The binder covered a surface made largely of strands and loops on a DUF4189 domain-containing protein from Stenotrophomonas. It was a 76-residue helical minibinder whose second helix lay across that surface, with the first helix touching a loop beside it. All structures here were computer models, and every effect on binding was a prediction from scoring them, not a measurement.

Target sequence: MPTGKWETRWGALAQDADHQVGQNLAIGVAEVKKSKREARSLALSECQRMGGQKCKVILEYHNQCAALAGPVIGSVPLADVTTVAYRSPNEEDAKAESVRRCESEGKGRSCTVIYSACSMSEFKPFR

Starting binder: DREFERFVKEFVKRYRKFEKRVESASSKTRMQVYGITANAFHRIRKARRSGSRSERRSMRGELRRVLREIRRVLSQ

Folding the sequences together gives this model.
């Protein structure tokens, strides 16, 4: 009969704090990592690989979900890269709240979910 | 410039066709497409508003490269 234990899983989001208009928006993400350090490190390295000049972790979470929202006009992304991240035990709640907060950042601002993920604890059976 | 607007219209048409694939793609892939297209649309608006004829002509090559990049990301 297998036995085991639940292990914590981490995620992180990183974004280029030095993003300039005319450059691709550099965002790095990590999900389902065994430690906070690993999640942060991967998110930062992925952001750098995307061309980020000054990548910083904007959100880290464990045993929860996260979402990132950003502005659009219709379905077209805006160059204004003010994004909003939110974490919640429920992925749909993270999505909804990230959009709500993103849209509250300015008049007539419309936002969409640009990323979401869950990093929930995992059952690890003993050998 | 009529030729410039033709290139932009074709780019938007092709971008719209990617939307279905983007919606069904992984969250990471959708994020990457967002970053690429935000820059592209910004450059289009800038070139339309204040670009020289030379700047507008060079945009054709840039938009084609963006579409190739989007296609590449959607295929990973």
């Amino acid at each position: 009969m297998p036995t085991g234990k639940w292990e914590t899983r981490w995620g992180a989001l990183a974004q280029d704090a030095d993003h300039q208009v005319g450059q691709n928006l550099a965002i790095g993400v990590a999900e389902v990592k065994k430690s906070k350090r690993e999640a942060r490190s991967l998110a930062l390295s992925e952001c750098q690989r995307m061309g980020g000049q000054k990548c910083k972790v904007i959100l880290e979470y464990h045993n929860q979900c996260a979402a990132l929202a950003g502005p659009v006009i219709g379905s077209v992304p805006l160059a204004d890269v003010t994004t909003v991240a939110y974490r919640s035990p429920n992925e749909e709640d993270a999505k909804a709240e990230s959009v709500r907060r993103c849209e509250s950042e300015g008049k007539g601002r419309s936002c969409t979910v640009i990323y979401s993920a869950c990093s929930m604890s995992e059952f690890k059976p003993f050998r | 410039d009529r030729e410039f607007e033709r290139f932009v219209k074709e780019f938007v048409k092709r971008y719209r066709k990617f939307e279905k694939r983007v919606e069904s793609a992984s969250s990471k892939t959708r994020m990457q497409v967002y970053g690429i297209t935000a820059n592209a649309f910004h450059r289009i608006r800038k070139a339309r508003r204040s670009g020289s004829r030379s700047e507008r002509r060079s945009m054709r090559g840039e938009l084609r490269r963006v579409l190739r990049e989007i296609r590449r990301v959607l295929s990973q």

Each round made a few replacements in the binder and compared the result with the reference, the best design up to that point. Binder positions 7 to 19 lay on the first helix and positions 27 to 46 on the second.

## Round 1

S27L and Y34F altered two hydrogen-bonding residues. S27 had touched target Y115 and bonded to the S116 backbone, while Y34 lay against target L25, G70, P77 and I114 and bonded to the P71 backbone. The pair was expected to reduce affinity. The binder shifted, with L27 against target V29 and Y115, and F34 against P77 and A79. Neither side chain had a hydroxyl, and losing both bonds probably contributed.

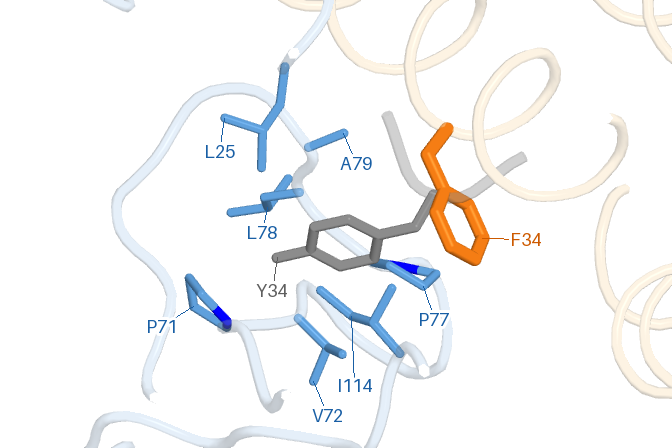
Y34F near target L25, P71, P77 and I114, with the old side chain gray, the new one orange and target residues blue. Dashes in these pictures mark polar contacts in a single prediction; the text follows the consensus of the predictions, so the two can differ.

## Round 2

R30P replaced an arginine that only grazed target I114, and Y34W enlarged the ring beside target G70 and P77. Together they were expected to hurt. W34 reached further, to target V81 and T83, but its bond to the P71 backbone was gone, as was that of binder S27 to target S116. Proline lacks the backbone hydrogen a helix needs, so P30 may have been the problem.

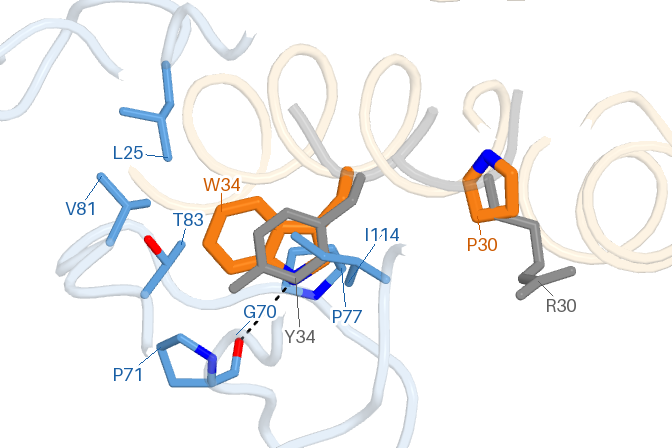
Y34W and R30P with target L25, G70, P71, P77 and I114.

## Round 3

M31A was paired with Y34F. M31 had rested on target I27, V29 and Y115, and Y34 had bonded to the target P71 backbone. A reduction in affinity was expected. F34 kept much of the tyrosine's packing without that bond, and A31 hardly reached the target. Alanine probably left the hydrophobic patch uncovered, though either replacement could have mattered.

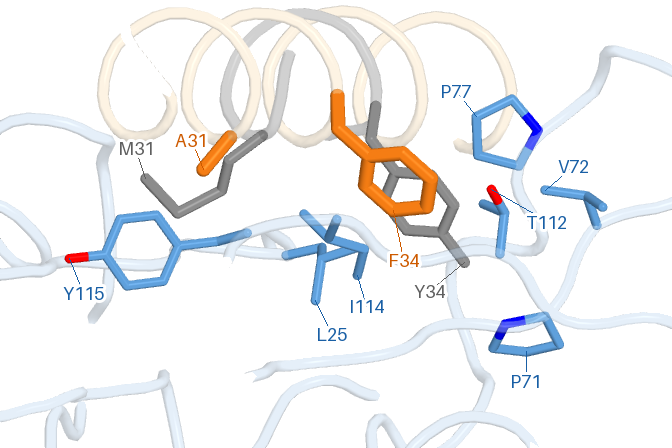
Y34F and M31A with target L25, P71, I114 and Y115.

## Round 4

Q32R changed a residue that brushed target M50, and H42Q one that lay on target V21 and A79. This design was expected to enhance affinity and became the reference. In a shifted pose, Q42 packed on target V21 and L78 and hydrogen-bonded to H19 and the L78 backbone. R32 sat near the like charge of target R49, so the glutamine's new bonds seemed the likelier source of the gain.

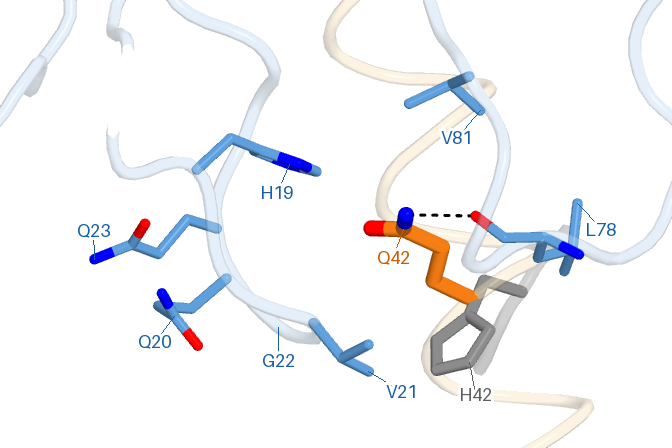
H42Q with target H19, V21 and L78.

## Round 5

I36N and Q42W came next. I36 had made only faint contact with target N24, whereas Q42 held bonds to target H19 and L78. The replacements were expected to hurt. W42 lay on target V21 and G22 without either bond, and binder N39 lost its bond to target N24. A bulky ring may have suited this loop edge less than an amide did.

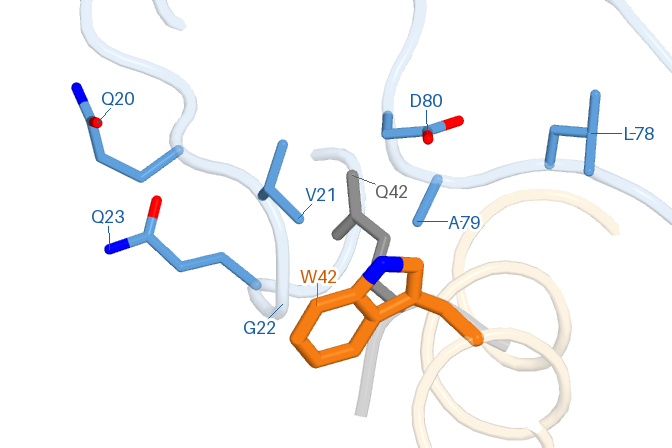
Q42W with target V21, G22 and L78.

## Round 6

K28R replaced a lysine lying on target V29 and E31, and F41M a ring lying on target I73. Expected to help, both were carried forward. R28 formed salt bridges with target E31 and E46 and bonded to the V29 backbone, as arginine's broad charged tip allows. The pose moved, putting M41 on target V76 and A79 and binder Y15 and R16 on V76. Either the charge pairing or the reseating could have explained the gain.

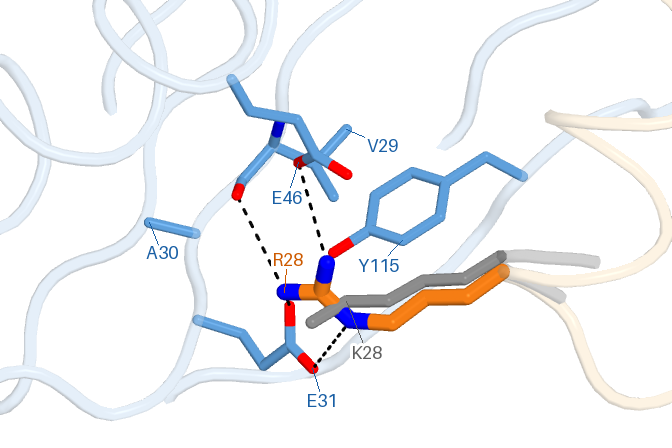
K28R with target V29, E31 and E46.

## Round 7

E19T, R28K and R45E were combined. E19 had touched target S75, R28 had paired with target E31 and E46, and R45 with target D80. Affinity was expected to stay about the same, and the reference stood. T19 gained a hydrogen bond to target S75, while the salt bridges from both arginines vanished. Either the new bond compensated or those bridges were worth little.

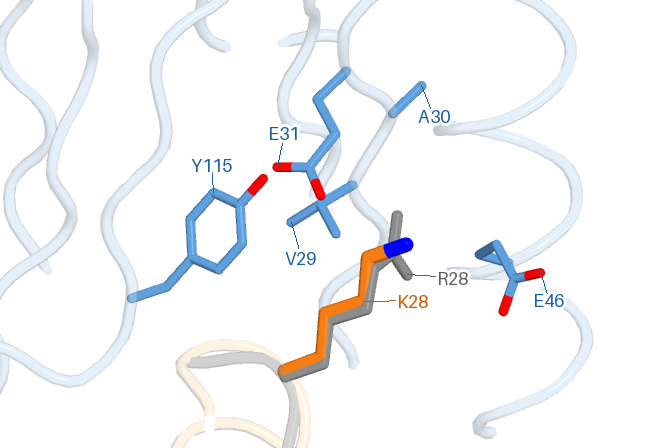
R28K with target V29, E31 and E46.

## Round 8

S27M removed the serine bonded to the target S116 backbone, and M31V shortened the residue spanning target I27, V29, I114 and Y115. The pair was expected to reduce affinity sharply. M27 kept only target Y115, and V31 lost both target V29 and a backbone bond to I114. Valine is short and fits helices poorly, which may have loosened this end of the interface.

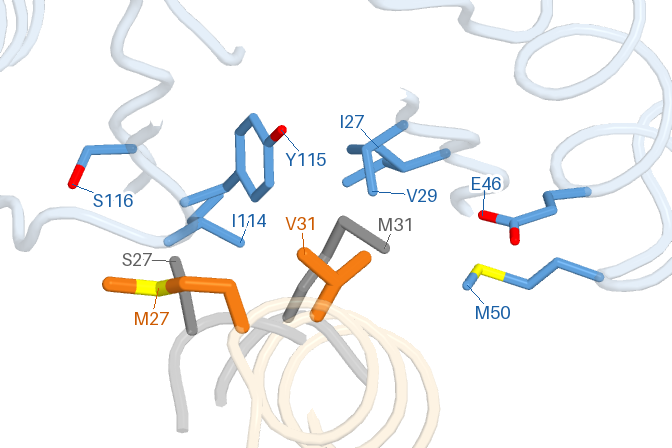
M31V and S27M with target I27, V29, I114, Y115 and S116.

## Round 9

R16Q, T37S and M41V all faced one target loop, where R16 had touched V76, T37 had touched P77, and M41 had touched V76 and A79. The set was expected to hurt. S37 still met target P77, but Q16 and V41 had no stable partner. The shorter side chains apparently could not reach the loop.

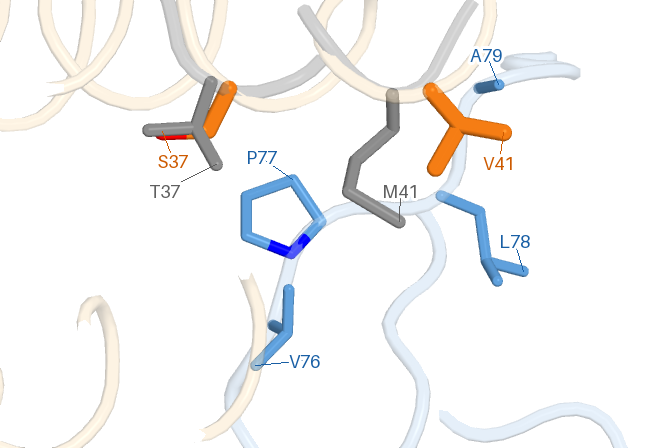
M41V and T37S with target V76, P77 and A79.

## Round 10

F7H changed a residue with no lasting target contact, and A38I one that skimmed target L25, P77 and their neighbours. Enhanced affinity was expected, so this became the reference. I38 packed against target L25 and P77, and binder G35 gained a backbone bond to L25. Since H7 also stayed clear of the target, isoleucine filling a hydrophobic gap was the likelier cause.

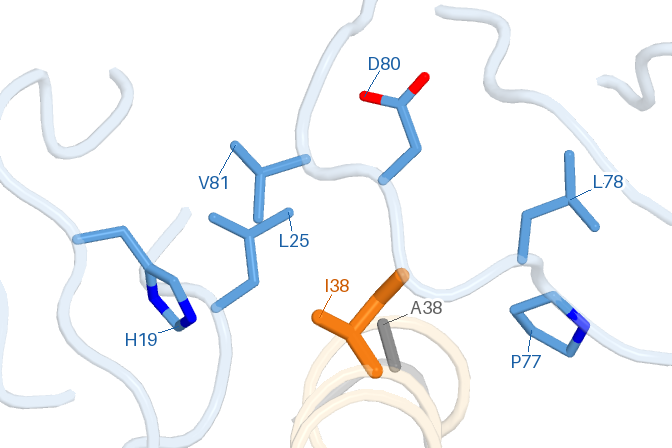
A38I with target L25, P77 and V81.

## Round 11

Y15Q replaced the ring on target V76 and P77, and K46R a lysine just within reach of target V21. These were expected to reduce affinity. R46 bonded to the target G22 backbone, but Q15 lost hold and the binder shifted. Glutamine probably offered the loop too little nonpolar surface.

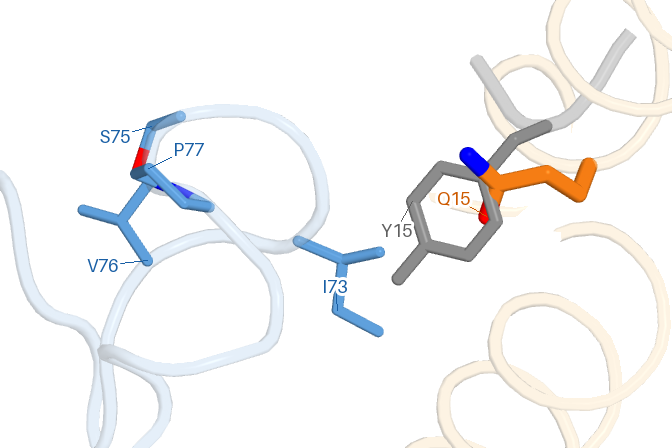
Y15Q with target S75, V76 and P77.

## Round 12

This round combined Y15R, R28K and N39S. Y15 had covered target V76 and P77, R28 had paired with target E46, and N39 had bonded to target G22 and N24. They were expected neither to help nor to hurt much, and were not kept. K28 lost the salt bridge, but R15 still lay on target V76 and S39 still bonded to N24. Arginine's long stem and serine's hydroxyl may have preserved the essentials.

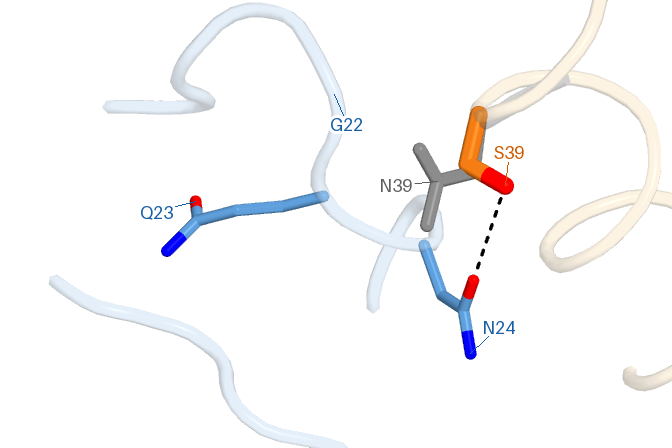
N39S with target G22, Q23 and N24.

## Round 13

Y34H altered the ring on target G70, P77 and I114, and R45A trimmed a residue that packed on and bonded to target A79. A large reduction in affinity was expected. H34 lost target P77 and the bond to P71, A45 lost A79, and binder Y15 and E19 left their partners on the same loop. Both smaller residues plausibly weakened the hold on it.

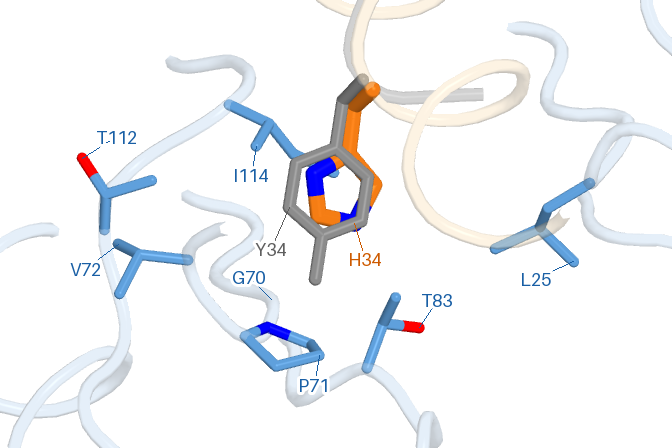
Y34H with target G70, P71 and I114.

## Round 14

R28K was joined by I36P. R28 had bonded to target V29 and E46, and I36 had rested on target N24. The combination was expected to hurt badly. K28 only packed on target V29, P36 scarcely met N24, and the pose shifted. R28K had been tolerated in rounds 7 and 12, which pointed to proline distorting the middle of the helix.

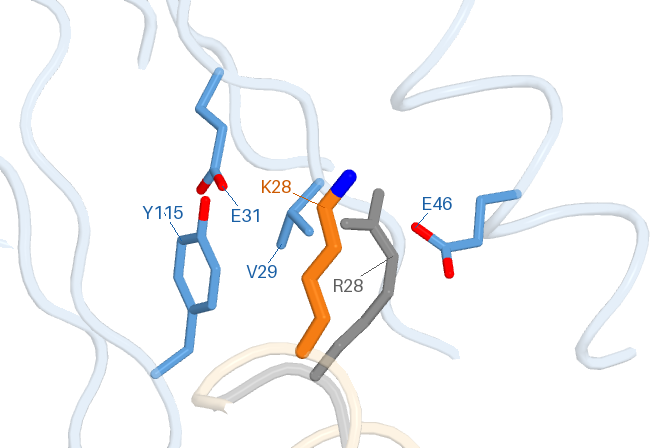
R28K with target V29, E31 and E46.

## Round 15

R30L changed a residue at the fringe of target V113 and I114, and I38T the one packed on target L25 and P77. Affinity was expected to fall. L30 gained contact with target I114, but T38 only skimmed the loop around P77. The smaller, more polar threonine probably reopened the gap that isoleucine had filled.

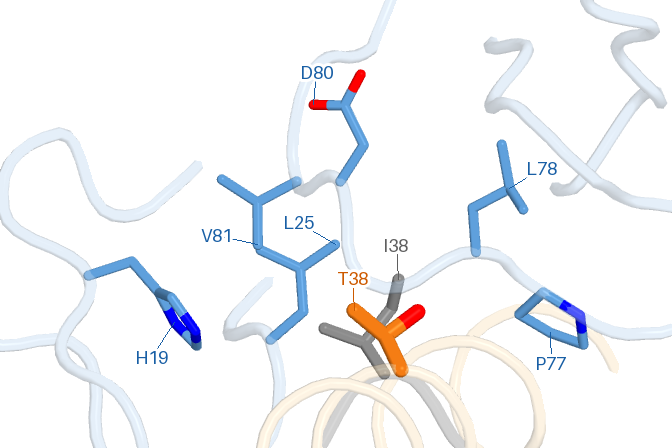
I38T with target L25, P77 and V81.

## Round 16

Y15E, Y34Q and I36L were made together. Y15 had lain on target V76 and P77, Y34 on G70, P77 and I114, and I36 on N24. They were expected to reduce affinity severely. The model could not place the binder reliably, so there were no contacts to interpret. Exchanging two aromatic rings for polar side chains was a plausible cause.

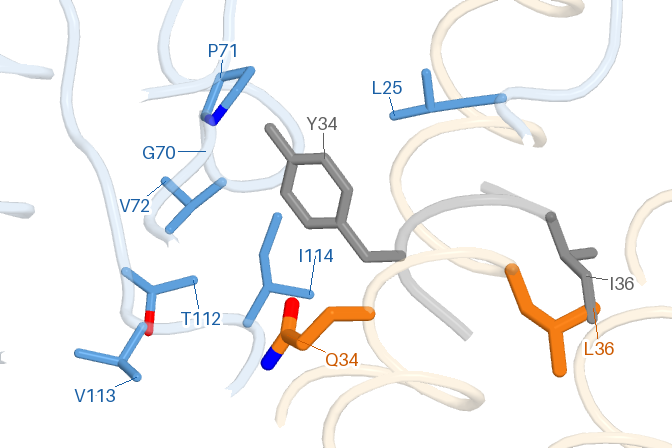
Y34Q and I36L with target G70, P71 and I114.

## Round 17

Y34W was combined with R43L and K46S. Y34 had packed on target G70, P77 and I114 and bonded to P71, R43 had bonded to the target G22 backbone, and K46 had grazed target V21. The trio was expected to enhance affinity and became the reference. W34 spread over target G70, P71, V72, P77, T112 and I114, while L43 and S46 made little contact. The broader ring probably outweighed the lost bonds. In round 2, proline or the different background may have masked that benefit.

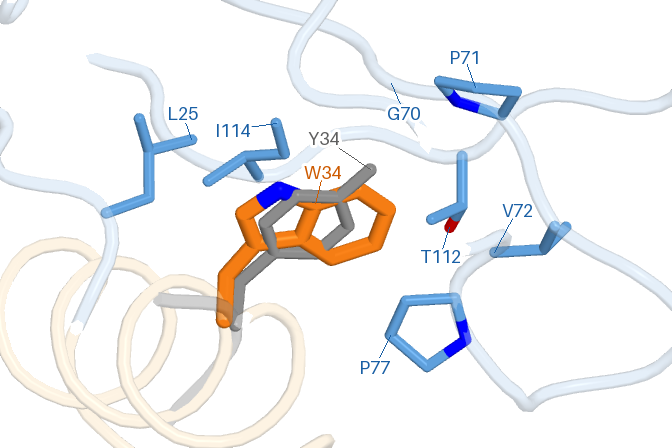
Y34W with target G70, P71, V72, P77, T112 and I114.

## Round 18

V12L extended a residue that brushed target V76, while R14E and V33I changed residues without stable target contacts. No real change in affinity was expected, and the reference was retained. L12 packed on target V76, and E14 and I33 stayed out of the interface. The added peripheral contact seemed to count for little.

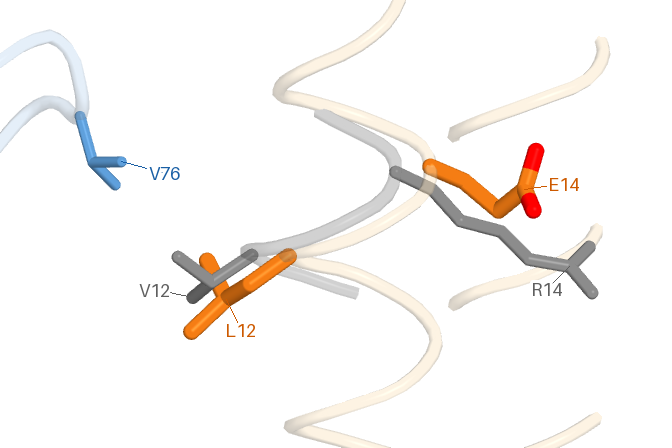
V12L and R14E with target V76.

## The final design

The round 17 design was the best overall, carrying F7H, K28R, Q32R, Y34W, A38I, F41M, H42Q, R43L and K46S. Its interface was modelled with confidence, and it was expected to have much higher affinity than the starting binder.

Final binder: DREFERHVKEFVKRYRKFEKRVESASSRTRMRVWGITINAMQLIRSARRSGSRSERRSMRGELRRVLREIRRVLSQ

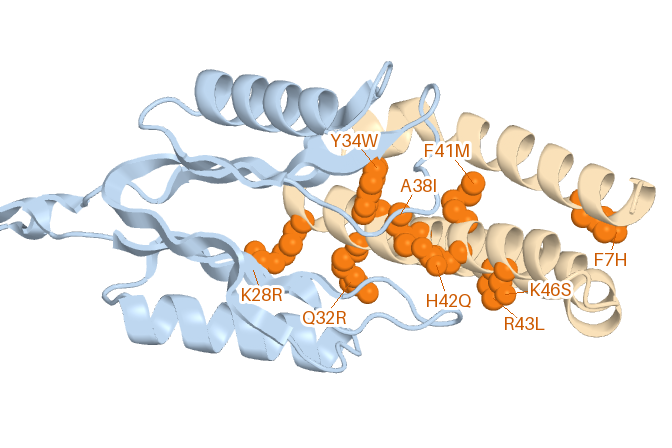
The whole final complex, with the target pale blue, the binder pale orange and side chains that differ from the start as orange spheres.

## What the predictions favored

No replacement was tested alone, so these preferences were inferences. The predictions favored a hydrophobic face on the binder's second helix: methionine at 31 over target I27, V29, I114 and Y115, a large aromatic at 34 between target P77 and I114, and isoleucine at 38 against target L25. Target V76 was best covered by long or aromatic side chains, such as binder Y15, R16 and M41.

Around that core they favored hydrogen-bonding residues: serine at 27 for the target S116 backbone, asparagine or serine at 39 for target N24, and glutamine at 42 for the loop around target L78 and A79. Arginine at 28 suited target E31 and E46, although lysine was tolerated in some combinations.

The changes to avoid, on these predictions, were proline within the second helix, short side chains at 31 or 41, smaller or more polar residues at 34 and 38, glutamine or glutamate at 15, and tryptophan at 42.